Shaping a nanobody against the flavoprotein NrdI

The site on NrdI, the class Ib ribonucleoside-diphosphate reductase assembly flavoprotein from Bacillales, posed a problem of mixed chemistry. A short nonpolar loop lay beside helices rich in charged and polar side chains, so a binder had to cover greasy surface without stranding charges away from water. Nothing here was measured: every structure and every effect on binding was predicted.

The target sequence was: MIAFASRTGNVRYIVSRLRLPAIEIEEDLMLAESFLLFTYTDGLGEIPAKVKLFLERNGKLCRGVIVSGNSNFGHNVFGGAGDAIARQLKVPLVRKIDLRGFPEDYEVIHDYYEQCFRKEHIG

The starting nanobody was: QLQLVESGGGLVQAGGSMRLSCAASGFIGPYVMGWHRQAPGKQRELVAKIIEDNPYYDDSVKGRFTISRDNTKNTVYLQMNSLKVEDTAVYYCAALAVDGYYVRYYWGQGTQVTVSS

Numbering runs sequentially along each chain, not by an antibody scheme. Each trial altered the best design so far, called the template, and was compared with it.

Trial 1 put valine in place of Leu96, a CDR3 residue resting against the target's Val108, Asp111 and Tyr112. Predicted affinity fell. No reliable pose emerged, but the shorter side chain may have failed to reach that helix.

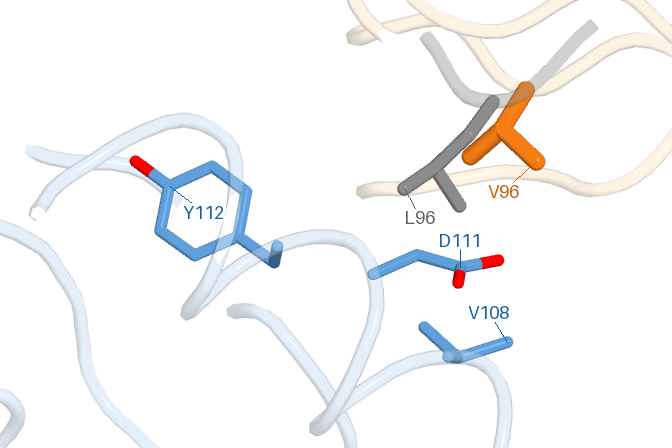
Valine (orange) in place of Leu96 (gray), with target Val108, Asp111 and Tyr112 in blue. Dashes in these pictures mark polar contacts in a single prediction; some don't hold up in repeat predictions, and the text doesn't count them.

Trial 2 placed aspartate in place of CDR3's Tyr105, which lay against target Glu107 and Val108 and hydrogen-bonded to Asp111. The result was a predicted loss, with the binding geometry uncertain. A carboxylate would probably be repelled by those two acids, besides giving up the ring's packing.

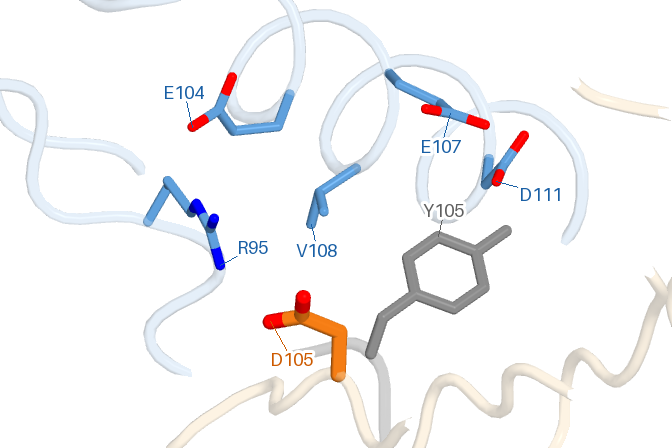
Aspartate in place of Tyr105, near target Glu107, Val108 and Asp111.

Trial 3 tried serine in place of Val103. This CDR3 valine touched the target's Pro92, Val94 and Tyr112, while its backbone hydrogen-bonded to that of Leu93. The variant scored far below the template and could not be placed with confidence. A small hydroxyl side chain likely made a poor cover for this nonpolar patch.

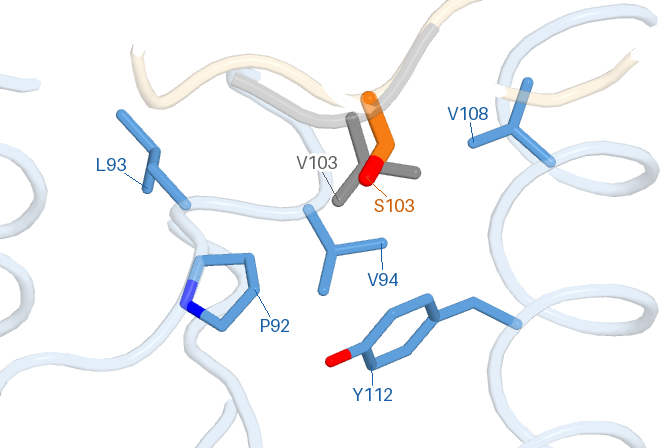
Serine in place of Val103, among target Pro92, Leu93, Val94 and Tyr112.

Trial 4 combined isoleucine in place of CDR1's Tyr31, which touched target Tyr112 and Gln115, with methionine in place of CDR2's Asn54, which hydrogen-bonded to target Arg118. Predicted affinity was essentially unchanged, and the template stayed. Ile31 kept the same partners and Met54 only grazed the arginine; small gains and losses may have cancelled.

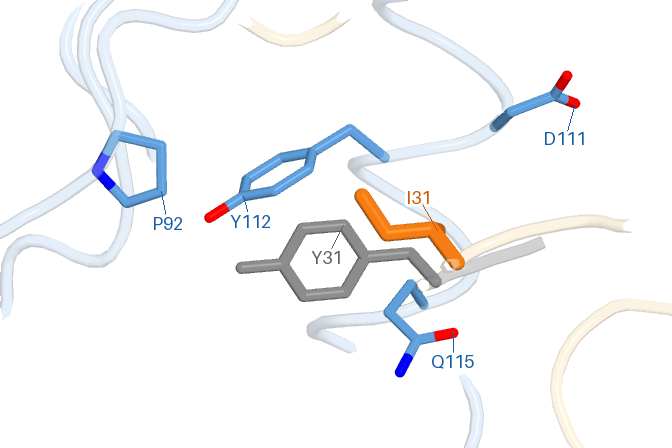
Isoleucine in place of Tyr31, beside target Tyr112 and Gln115.

Trial 5 introduced isoleucine in place of Pro30, which had no steady target contact, and leucine in place of CDR3's Tyr101, which packed against and hydrogen-bonded to target Arg87 and shared a backbone hydrogen bond with Leu93. This brought a predicted gain, and both substitutions entered the template. Leu101 kept the backbone bond and settled among target Asp83, Ala86, Arg87 and Leu93, while Ile30 stayed clear of the interface. A snugger fit between helix and loop was plausible, although neither substitution was tested alone.

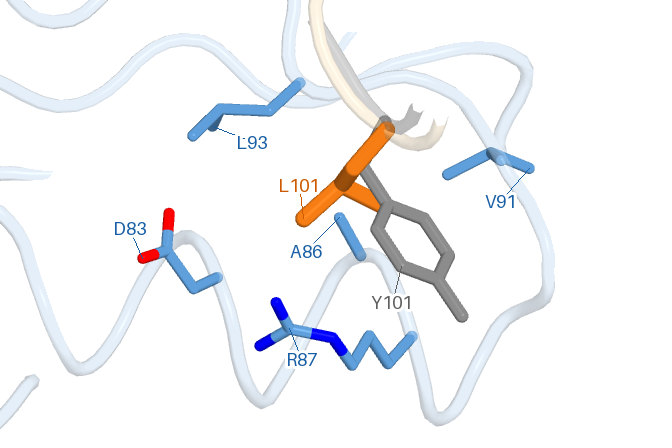
Leucine in place of Tyr101, with target Asp83, Ala86, Arg87 and Leu93.

Trial 6 put asparagine in place of Val32 and tryptophan in place of Asn54, residues that in this template only brushed target Asp111 and Arg118, respectively. The modelled interaction became much weaker, with no dependable pose. Such light contacts did not explain the loss, and either substitution could have caused it.

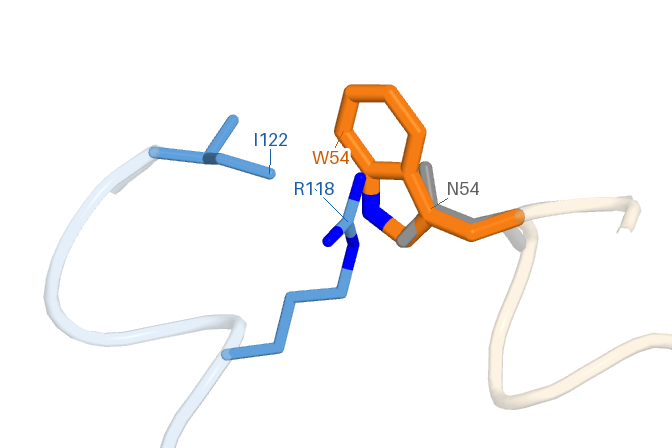
Tryptophan in place of Asn54, near target Arg118 and Ile122.

Trial 7 used glycine in place of Leu101, whose side chain met target Asp83, Ala86, Arg87 and Leu93. The substitution was computed to be unfavorable. The backbone bond to Leu93 survived but the packing vanished, suggesting that the side chain mattered in its own right.

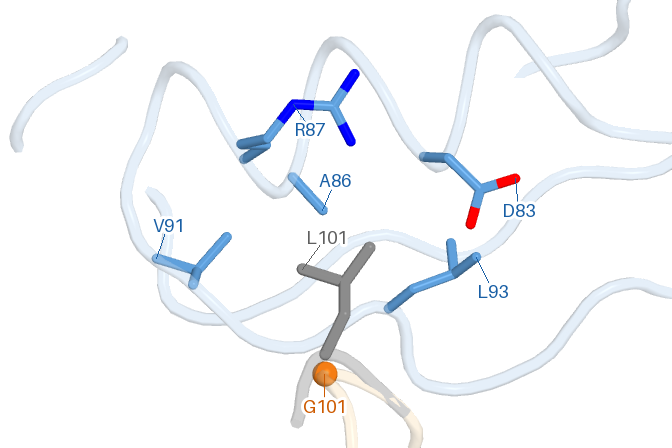
Glycine in place of Leu101, facing target Asp83, Ala86, Arg87 and Leu93.

Trial 8 tested threonine in place of Gly29, a CDR1 residue without a lasting target contact. It scored level with the template and was not kept. The threonine found no partner either, which probably accounted for the indifference.

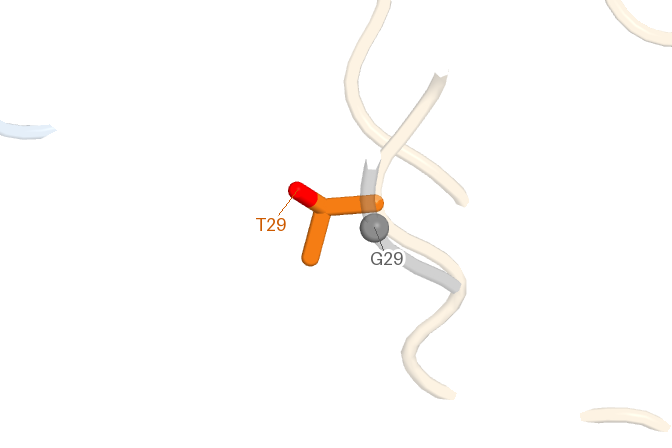
Threonine in place of Gly29, with no target residue near enough to draw.

Trial 9 put glutamate in place of Lys49, the CDR2 residue salt-bridged to target Asp111. Predicted affinity fell sharply, and the complex had no well-defined arrangement. Reversing the charge presumably turned attraction into repulsion on this acidic helix.

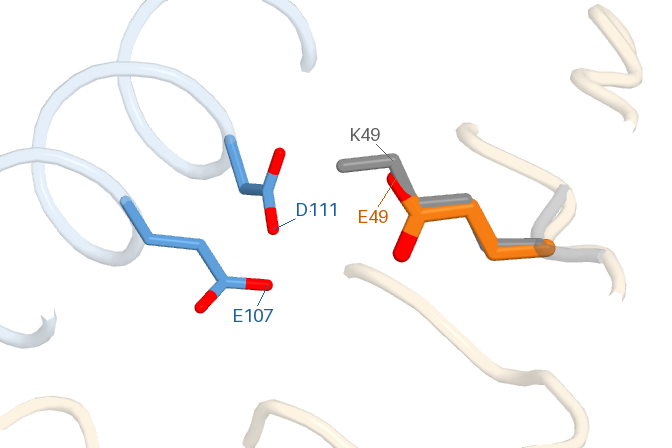
Glutamate in place of Lys49, overlaid on the template's pose beside target Glu107 and Asp111.

Trial 10 tried methionine in place of CDR2's Ile51, which sat against target Asp111, Glu114 and Gln115. A large predicted loss followed. Methionine still reached both acids but lost Gln115, hinting that isoleucine's compact, branched shape counted for more than hydrophobicity alone.

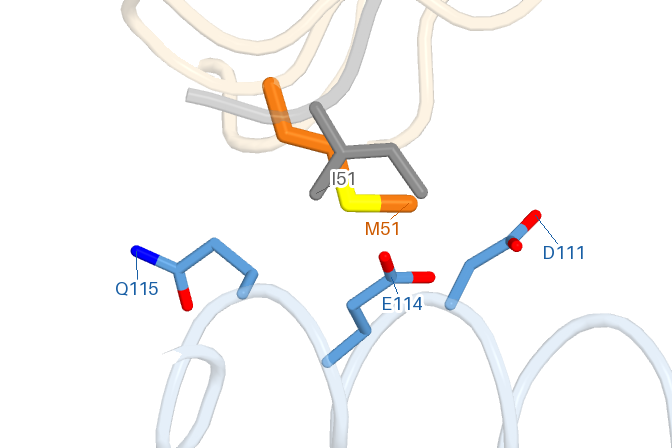
Methionine in place of Ile51, against target Asp111, Glu114 and Gln115.

Trial 11 paired glycine in place of Tyr31, the neighbor of target Tyr112 and Gln115, with methionine in place of CDR3's Tyr102, which touched target Leu93 and hydrogen-bonded to Asp83. The modelled interaction held about steady, and the template was retained. Gly31 made a backbone hydrogen bond to Gln115, and Met102 kept only Leu93. New contacts from the binder's Val32, Glu52 and Val98 may have offset the missing rings.

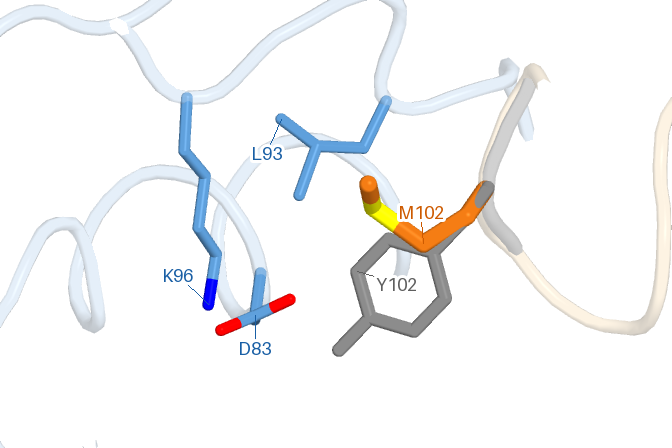
Methionine in place of Tyr102, with target Asp83, Leu93 and Lys96.

Trial 12 put isoleucine in place of Tyr31, beside target Tyr112 and Gln115, and tryptophan in place of Leu101, amid target Asp83, Ala86, Arg87 and Leu93. The pair was computed to be strongly unfavorable. Ile31 kept its partners, whereas Trp101 held the backbone bond but lay against target Arg87, Lys90 and Val91. The indole was perhaps too bulky for the leucine's niche.

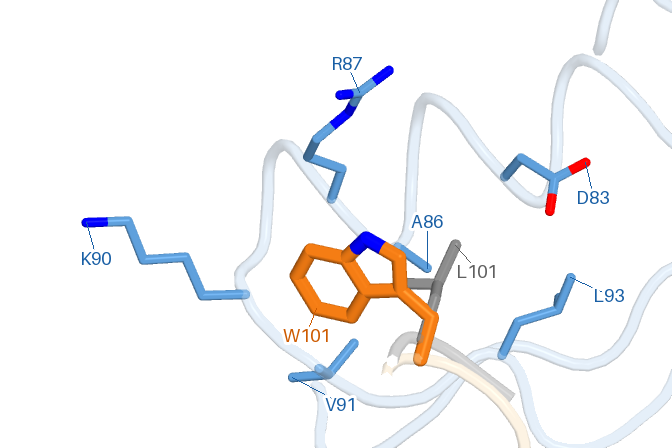
Tryptophan in place of Leu101, near target Arg87, Lys90, Val91 and Leu93.

Trial 13 isolated isoleucine in place of Tyr31, again opposite target Tyr112 and Gln115. It scored below the template. Those contacts persisted, but the binder's Leu96, Leu101 and Val103 each lost some packing, possibly through a shift in seating. Because the predicted loss was milder than in trial 12, the tryptophan had probably added a cost of its own.

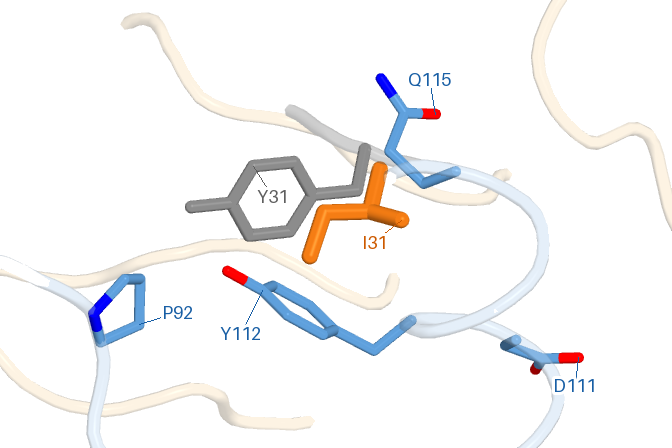
Isoleucine in place of Tyr31, with target Pro92, Tyr112 and Gln115.

Trial 14 tested valine in place of Glu52, a CDR2 residue hydrogen-bonded to target Gln115. Predicted affinity rose, and this variant became the template. Valine packed against the same glutamine. An exposed hydrogen bond often earns little in competition with water, and shedding a negative charge near an acidic helix may also have helped.

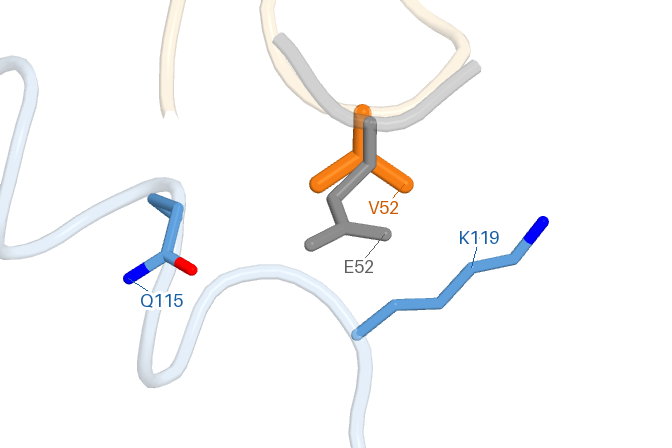
Valine in place of Glu52, beside target Gln115 and Lys119.

Trial 15 combined leucine in place of Ile51, which touched target Asp111, Glu114 and Gln115, with arginine in place of Leu101, which touched target Asp83, Ala86, Arg87 and Leu93. The variant scored far below the template and gave no trustworthy pose. Altered branching or a positive charge next to Arg87 could have been responsible.

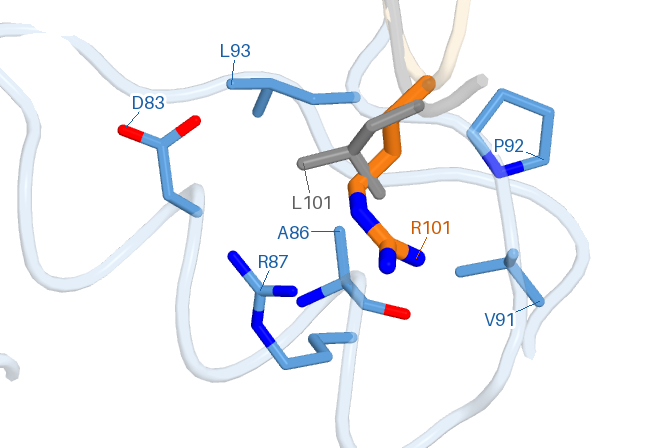
Arginine in place of Leu101, among target Asp83, Ala86, Arg87 and Leu93.

Trial 16 put lysine in place of Ile51, on that same stretch from target Asp111 to Gln115, and glycine in place of Val103, which covered target Pro92, Val94 and Tyr112. Predicted affinity dropped steeply, leaving the pose unresolved. Both substitutions removed branched nonpolar side chains, a likely cost, but their shares could not be separated.

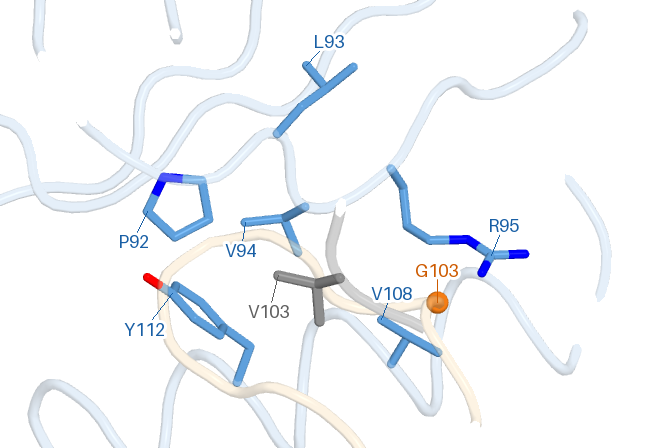
Glycine in place of Val103, overlaid on the template's pose with target Pro92, Val94 and Tyr112.

Trial 17 joined methionine in place of Tyr31, against target Tyr112 and Gln115, with leucine in place of Ile51, against target Asp111, Glu114 and Gln115. The modelled interaction weakened greatly. Met31 kept its partners, but Leu51 retained only Glu114, and the binder's Tyr56, Leu101 and Tyr102 lost some packing. This again suggested a shape requirement at position 51, though Met31 may have contributed.

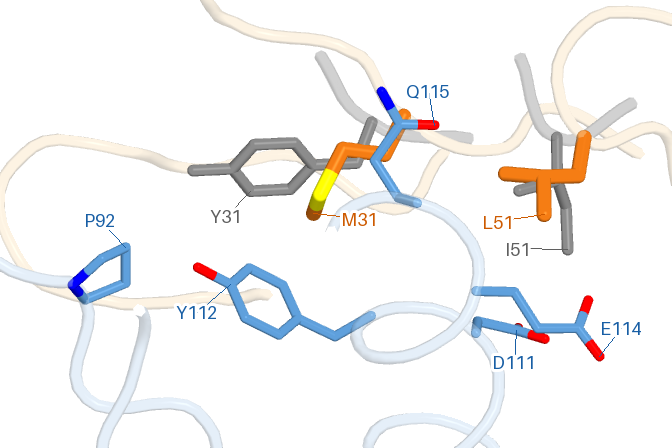
Leucine in place of Ile51 and methionine in place of Tyr31, with target Asp111, Tyr112, Glu114 and Gln115.

The best design overall came from trial 14 and carried Ile30, Val52 and Leu101. Its predicted affinity stood far above that of the start, with moderate confidence in the modelled interface.

Its sequence was: QLQLVESGGGLVQAGGSMRLSCAASGFIGIYVMGWHRQAPGKQRELVAKIIVDNPYYDDSVKGRFTISRDNTKNTVYLQMNSLKVEDTAVYYCAALAVDGLYVRYYWGQGTQVTVSS

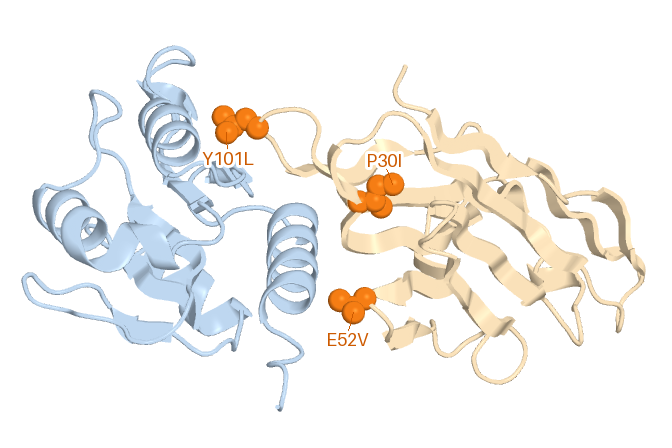
The whole complex, with the target pale blue, the binder pale orange and the side chains that differ from the start as orange spheres.

Taken together, the predictions favored a CDR3 that hydrogen-bonded to the backbone of target Leu93 and surrounded it with well-fitted nonpolar side chains: leucine at binder position 101 and valine at 103, with Leu96 and Tyr105 on the adjacent helix. In CDR2 they favored lysine at 49 for target Asp111, isoleucine at 51, and valine over glutamate at 52. Binder position 29 tolerated threonine, while Tyr31, Asn54 and Tyr102 were replaced without predicted cost only in particular pairs. The predictions argued against acidic side chains facing the acidic helix, smaller residues at 96, 101 or 103, a bulky ring at 101, and even conservative substitutions at 51.